An aspartate stands out at the chosen site on this BrnT family toxin from an Acidobacteriota bacterium, a charged residue set among phenylalanines, tyrosines and a proline. The binder is a nanobody, numbered sequentially along its chain rather than by an antibody scheme. However believable they look, the structures and binding effects described here are computed, not measured.

Target sequence: MFRWDESKREKVIAEHGVDFAGIEDVFDDPFGVYYDDFNHSGEEMRYAVIGKTARYGLVILIFSAQGEEIRFITARRAEKWMVKKYERQRKRY

Starting nanobody: QVQLVETGGGLVQAGGSLRLSCAASGNLLLILYMGWFRQAPGKQRELVAAISITGKANYADSVKGRFTISRDNTKGSVYLQMNSLKPEDTAVYYCAARPIFRSSSPELYWGRGTQVTVSS

Predicted starting complex, target first:
Amino acid sequence: MFRWDESKREKVIAEHGVDFAGIEDVFDDPFGVYYDDFNHSGEEMRYAVIGKTARYGLVILIFSAQGEEIRFITARRAEKWMVKKYERQRKRY
Amino acid sequence: QVQLVETGGGLVQAGGSLRLSCAASGNLLLILYMGWFRQAPGKQRELVAAISITGKANYADSVKGRFTISRDNTKGSVYLQMNSLKPEDTAVYYCAARPIFRSSSPELYWGRGTQVTVSS
């Protein structure tokens, strides 16, 4: 279901302080905010989700999906503007 | 291009039960979550229950312990078992889904809704 490159996982921990293994619950957030990420080669559709995690609070995760597999590409804690976007969507419900 | 069809609404006495069903159809690649929202007259649409692709359920506080959400990924269906119904549960109940798609819009797909009316 969820997959990632282990060397990329280590790099994201080092650069962003976020462990891919600690954010799978971002997909459990019914108020997650999703986007297409058009800055890719076009061979693989990439998506972004801004959502809550137990370990890190609000994060942004860039991922791809193929079949039933979700591949994590990069992640970091949400920036101020992302938090505002999430809160605006949340208030609608 | 996903279509959501709700069934199972109706009129029931307080304390009774209903089971809502929602079937998703169309070109279903992957649905990240499915759930139920409700809207009473003059109120905002609110989350009732949602279930993720991993089977993790999330409930509004007002329905915890009374409602149970479940998902059948092979059928693309979601179900809401509603027990111990109260008059304040009266609303139109909407099925919702978050599919993976190519649009830049972060919008949920919605069903047409099914009326649930709980009489005292």
């Amino acid at each position: 279901m969820f997959r990632w490159d282990e060397s990329k996982r280590e790099k994201v921990i080092a650069e962003h302080g976020v462990d891919f293994a600690g954010i799978e619950d971002v997909f459990d957030d019914p108020f997650g905010v999703y986007y297409d990420d058009f800055n890719h080669s076009g061979e693989e559709m990439r998506y972004a989700v801004i959502g809550k995690t137990a370990r890190y609070g609000l994060v942004i995760l860039i991922f791809s999906a193929q079949g039933e597999e979700i591949r994590f590409i990069t992640a970091r804690r949400a920036e101020k503007w992302m938090v505002k976007k999430y809160e605006r969507q949340r208030k609608r419900y | 291009q996903v279509q959501l069809v709700e069934t199972g609404g109706g009129l029931v006495q307080a304390g009774g039960s209903l089971r809502l069903s929602c079937a998703a159809s169309g070109n279903l690649l992957l649905i990240l979550y499915m759930g139920w929202f409700r809207q009473a007259p003059g109120k905002q649409r609110e989350l009732v229950a949602a279930i993720s692709i991993t089977g993790k359920a999330n409930y509004a506080d007002s329905v915890k312990g009374r409602f149970t959400i479940s998902r059948d990924n092979t059928k693309g269906s979601v179900y809401l078992q509603m027990n111990s119904l109260k008059p304040e549960d009266t609303a139109v109940y909407y099925c919702a889904a978050r599919p993976i798609f190519r649009s830049s819009s972060p919008e949920l797909y919605w069903g047409r809704g099914t009326q649930v009316t709980v009489s005292s």

At the outset, the nanobody's CDR2 meets that aspartate, Asp28. CDR1 lies against target Phe27, Pro30 and Tyr34, CDR3 against Tyr34 and Tyr47, and the framework against Phe31 and Tyr93. Each trial mutates the working design, the best nanobody so far.

## Trial 1: Thr54Ile

Thr54Ile in CDR2 comes out far behind in the prediction. The threonine packs against target Phe2 and hydrogen-bonds to Asp28, whereas the variant cannot be placed reliably on the target. Isoleucine keeps the branched shape but lacks the hydroxyl, which suggests that this hydrogen bond matters.

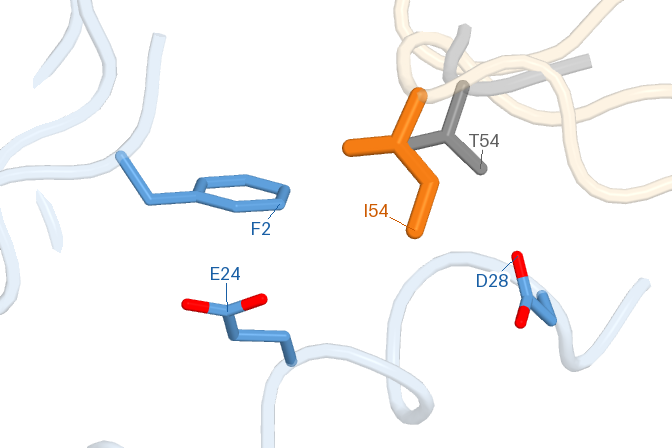
Thr54Ile near target Phe2, Glu24 and Asp28, with the old side chain gray, the new one orange and target residues blue. The close-ups each come from a single predicted structure, whose polar contacts are dashed; the text goes by what most predictions agree on, which may be fewer bonds.

## Trial 2: Tyr33Asp and Phe101Asp

Tyr33Asp in CDR1 with Phe101Asp in CDR3 is predicted to be strongly deleterious. Tyr33 rests on target Pro30 and hydrogen-bonds to its backbone, while Phe101 only grazes Tyr47. With both rings replaced, no dependable complex emerges. A carboxylate near Pro30, between the target's own aspartates and its hydrophobic surface, could be costly, but either mutation may be responsible.

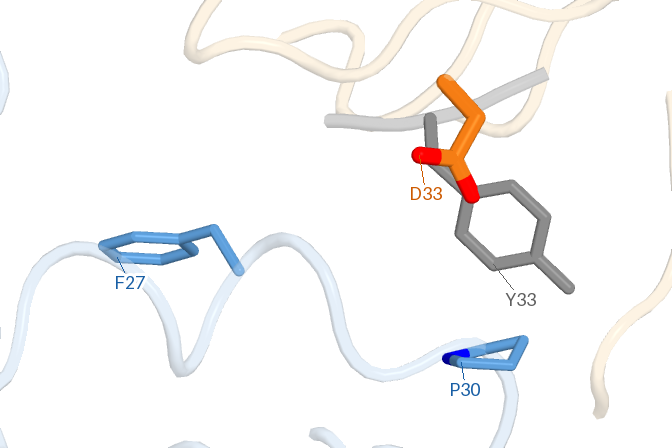
Tyr33Asp beside target Phe27 and Pro30.

## Trial 3: Arg98Phe and Ser103Arg

The predicted effect of Arg98Phe and Ser103Arg, both in CDR3, is strongly negative. Arg98 lies on target Tyr34 and hydrogen-bonds to the Gly32 backbone, which a phenyl ring cannot do. Ser103 has no lasting contact to lose. The variant's placement is uncertain, leaving position 98 a suspect only.

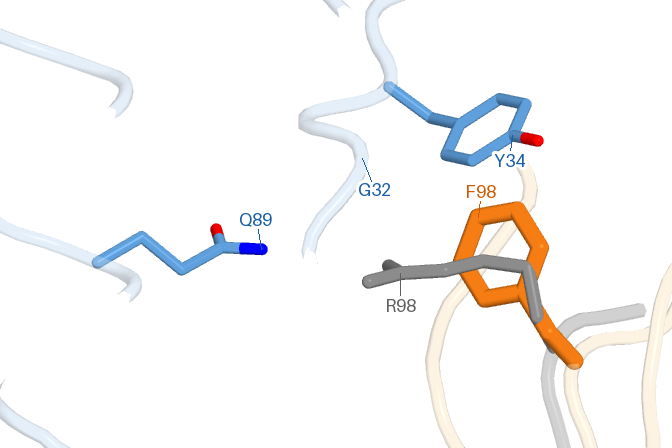
Arg98Phe with target Gly32, Tyr34 and Gln89.

## Trial 4: Lys56Tyr and Pro106Val

Lys56Tyr in CDR2 with Pro106Val in CDR3 comes out ahead in the prediction. Tyr56 packs against target Asp28, as the lysine does. Pro106 reaches only target Tyr34, but valine also meets Tyr35 and Tyr47. Better coverage of these aromatic strand residues is a plausible explanation, though neither mutation is tested alone. Both enter the working design.

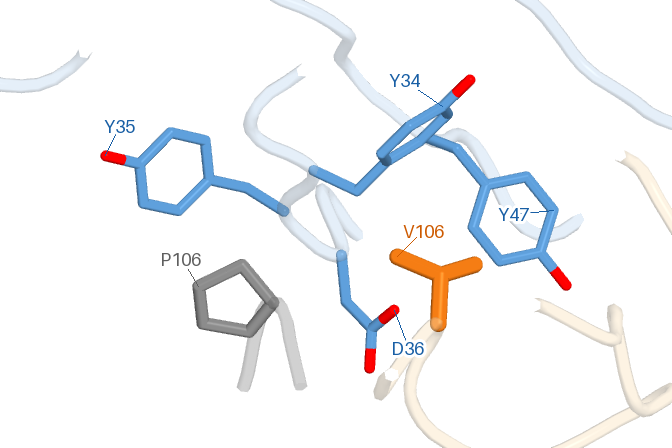
Pro106Val among target Tyr34, Tyr35, Asp36 and Tyr47, with the old binder laid onto the new pose.

## Trial 5: Tyr33Trp and Ser103Arg

Tyr33Trp with Ser103Arg is superior by the score. The contacts do not explain why: Trp33 gives up the hydrogen bond to target Pro30 and only brushes that residue, while Arg103 gains just a faint touch on Met45. Both are carried forward. Since Arg103 is tolerated here, Arg98Phe becomes the likelier cause of the loss in trial 3.

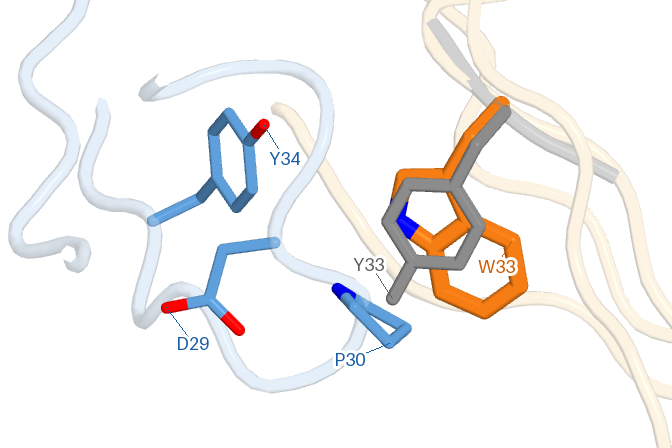
Tyr33Trp near target Asp29, Pro30 and Tyr34.

## Trial 6: Ser52Thr and Asn58Phe

Ser52Thr and Asn58Phe, both in CDR2, together fall far behind in the prediction. Ser52 hydrogen-bonds to target Asp28, and Asn58 now bonds to that residue's backbone while packing on Pro30. The variant has no trustworthy binding position. Threonine's extra methyl may crowd the aspartate, and phenylalanine cannot replace the amide's hydrogen bond.

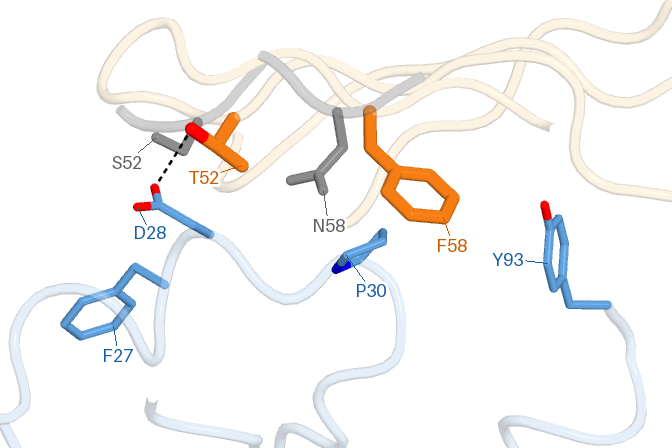
Ser52Thr and Asn58Phe with target Phe27, Asp28, Pro30 and Tyr93.

## Trial 7: Ser104Arg and Ser105Thr

Ser104Arg with Ser105Thr in CDR3 is inferior by the score. The serines make glancing contacts, Ser104 with target Met45 and Tyr47, and Ser105 with Asp36. Both replacements form backbone hydrogen bonds with Asp36, and binder Arg98 regains its bond to target Gly32. These additions leave the decline unexplained, and show that more hydrogen bonds need not mean a better prediction.

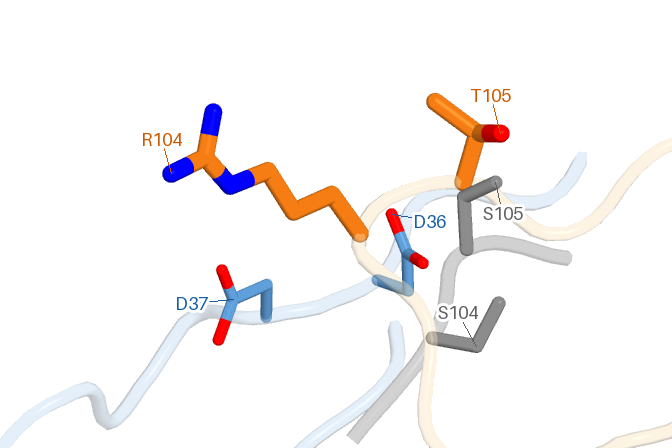
Ser104Arg and Ser105Thr near target Asp36 and Asp37, with the old binder laid onto the new pose.

## Trial 8: Ile53Glu

Ile53Glu in CDR2 is predicted to be deleterious. Isoleucine packs against target Met1, but glutamate finds no steady partner. Binder Leu30, Leu47 and Thr54 also lose their packing on target Glu68, Pro30 and Phe2, respectively. A charge on this hydrophobic patch appears to loosen the surrounding interface.

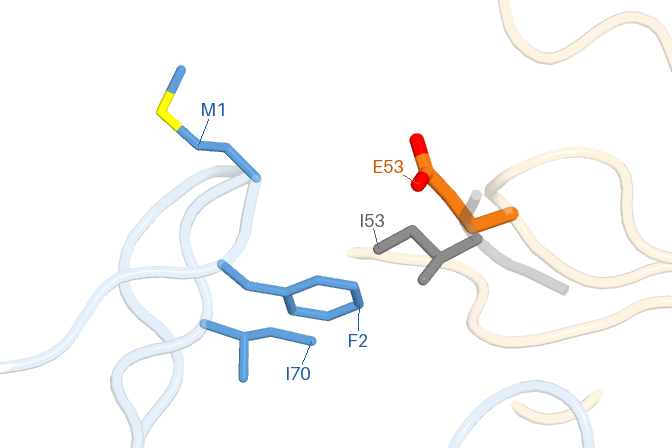
Ile53Glu beside target Met1, Phe2 and Ile70.

## Trial 9: Ser52Lys and Arg103Val

For Ser52Lys with Arg103Val, the predicted effect is strongly negative. The pair removes the serine's hydrogen bond to target Asp28 and the arginine's light touch on Met45, and no convincing complex forms. Lysine complements the aspartate's charge but may be too long for the space serine occupies. A contribution from Val103 cannot be excluded.

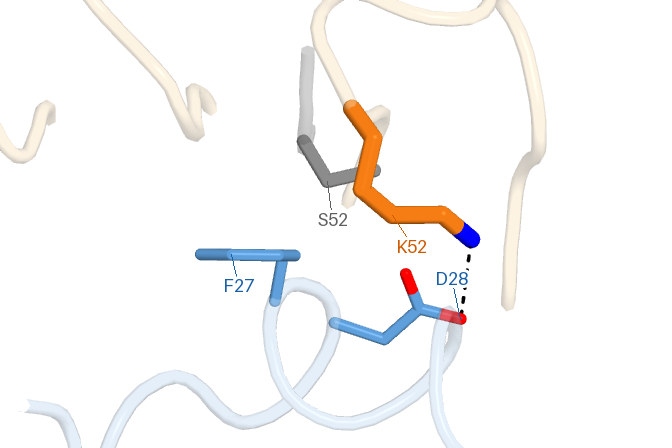
Ser52Lys with target Phe27 and Asp28.

## Trial 10: Phe101Thr

Phe101Thr is predicted to be beneficial. Phe101 has a backbone hydrogen bond with target Tyr47, whereas threonine makes no persistent contact. Elsewhere, binder Ser104 settles against target Met45 and binder Leu30 leaves target Ile70. The gain may be indirect, with a small polar residue letting CDR3 sit better. Thr101 joins the working design.

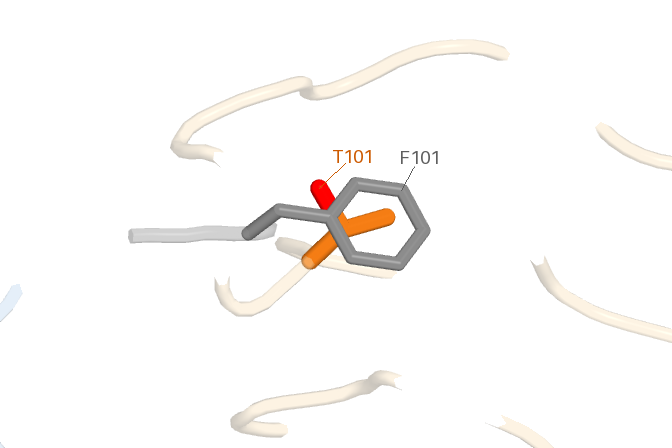
Phe101Thr, with no target residue near enough to be drawn.

## Trial 11: Val106Gly

Val106Gly is far inferior by the score. Valine packs on target Tyr34 and Tyr47, while glycine scarcely reaches Tyr34. Binder Gln44 loses target Tyr93, and Ser104 loses Met45. New contacts from binder Asn58 to Pro30 and from the Thr101 backbone to Tyr47 do not compensate. This single change supports the need for a hydrophobic side chain here, although glycine may also make the loop too flexible.

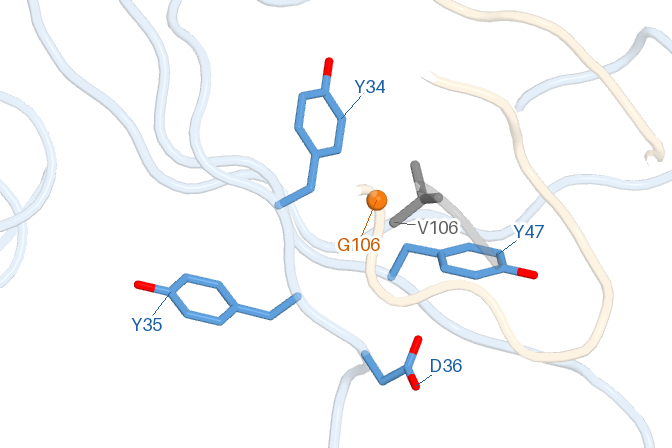
Val106Gly among target Tyr34, Tyr35, Asp36 and Tyr47.

## Trial 12: Leu32Phe

Leu32Phe in CDR1 comes out behind in the prediction. The ring keeps leucine's contacts with target Phe27 and Tyr34 and adds Phe63 and Ile70. Binder Ser104 and Val106 also pick up target Tyr47 and Tyr35, respectively. The contacts offer no reason for the loss, though the larger ring may fit with some strain.

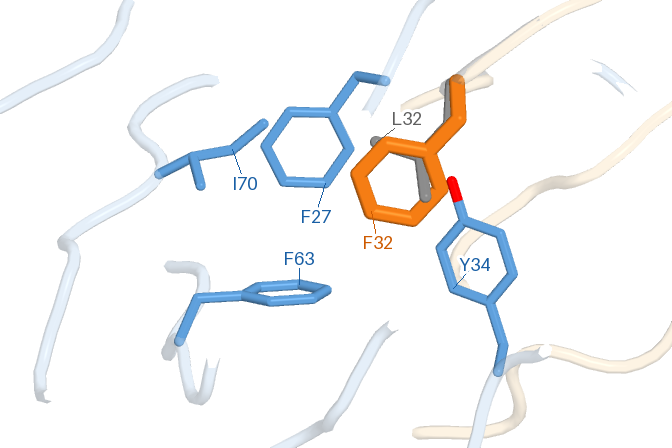
Leu32Phe among target Phe27, Tyr34, Phe63 and Ile70.

## Trial 13: Arg98Met and Ser104Asp

Arg98Met with Ser104Asp has a strongly negative predicted effect. In the working design, Arg98 packs on target Tyr34 and Ser104 on Met45, but the variant's position is unresolved. The pair removes a positive charge and adds a negative one near target Asp36, so repulsion is one possible cause.

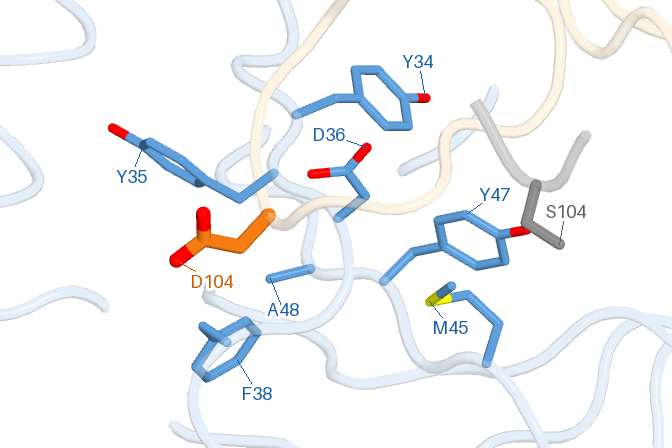
Ser104Asp near target Tyr34, Asp36, Met45 and Tyr47, with the variant laid onto the earlier design's pose.

## Trial 14: Asn58Tyr and Arg98Met

Asn58Tyr with Arg98Met ends far behind in the prediction. Tyr58 trades the hydrogen bond to the target's Asp28 backbone for packing on Pro30, and Met98 keeps the Tyr34 contact. Binder Trp33 and Gln44 lose target Pro30 and Tyr93, respectively. Packing seems a poor substitute for the polar groups removed, but the two effects cannot be separated.

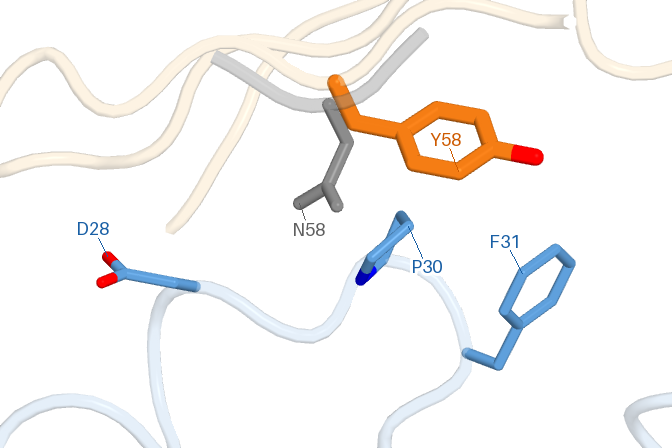
Asn58Tyr with target Asp28, Pro30 and Phe31.

## Trial 15: Tyr56Asp and Leu108Phe

Tyr56Asp in CDR2 with Leu108Phe in CDR3 is predicted to be strongly deleterious. Tyr56 lies against target Asp28, while Leu108 hardly meets Tyr93. The variant yields no reliable arrangement. A carboxylate facing Asp28 is the natural suspect, although the added ring may also interfere.

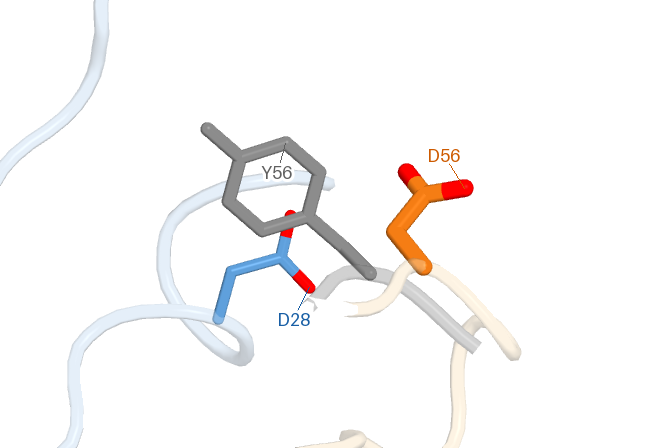
Tyr56Asp beside target Asp28.

## Trial 16: Leu32Ile and Ser52Arg

Leu32Ile with Ser52Arg proves far inferior by the score. Leu32 packs on target Phe27 and Tyr34, and Ser52 bonds to Asp28, but the variant cannot be positioned with confidence. Isoleucine's branching may fit poorly, and arginine, like the earlier replacements for this serine, may be too large.

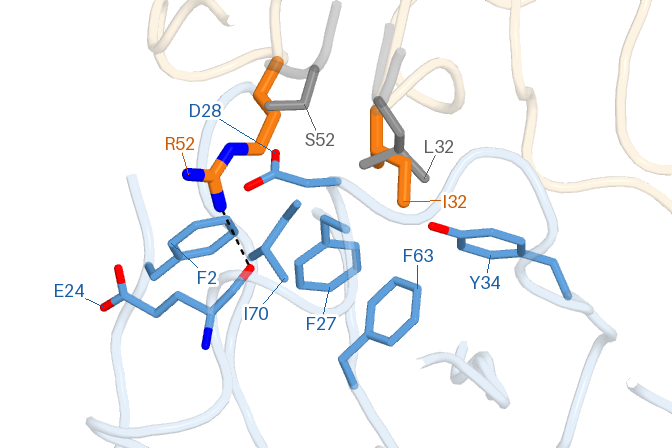
Leu32Ile and Ser52Arg with target residues including Phe27, Asp28, Tyr34 and Ile70.

## The resulting design

The best design is that of trial 10, carrying Tyr33Trp, Lys56Tyr, Phe101Thr, Ser103Arg and Pro106Val. It comes out far ahead of the start in the prediction, with a confidently modelled interface.

Final nanobody: QVQLVETGGGLVQAGGSLRLSCAASGNLLLILWMGWFRQAPGKQRELVAAISITGYANYADSVKGRFTISRDNTKGSVYLQMNSLKPEDTAVYYCAARPITRRSSVELYWGRGTQVTVSS

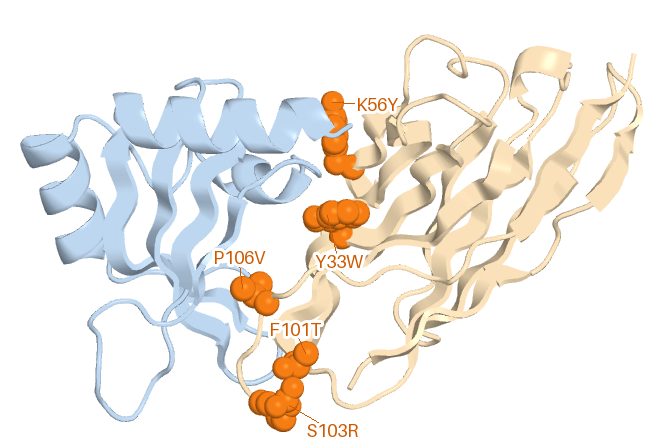
The final complex, with the target pale blue, the binder pale orange and side chains that differ from the start as orange spheres.

## What the target wants

Around target Asp28, the predictions favor small, neutral hydrogen-bonding residues: binder Ser52, Thr54 and Asn58, with Tyr56 packed alongside. The evidence is cleanest for Thr54, since the others change only in pairs.

On the hydrophobic surface, they favor moderate aliphatic side chains: binder Ile53 on target Met1, Leu32 on Phe27 and Tyr34, and Val106 on Tyr34 and Tyr47. Binder Trp33 covers target Pro30, and Arg98 on Tyr34 is worth keeping, since every pair that replaces it fares badly. Position 101 does better with threonine than phenylalanine. Binder Ile100 on target Tyr47, and framework Phe37, Gln44 and Trp110 on Tyr93, contribute contacts but remain untested.

The predictions argue against enlarging positions 32, 52 or 58, removing the hydroxyl at 54 or the side chain at 106, and adding acidic residues at the interface, where every variant carrying a new one falls behind.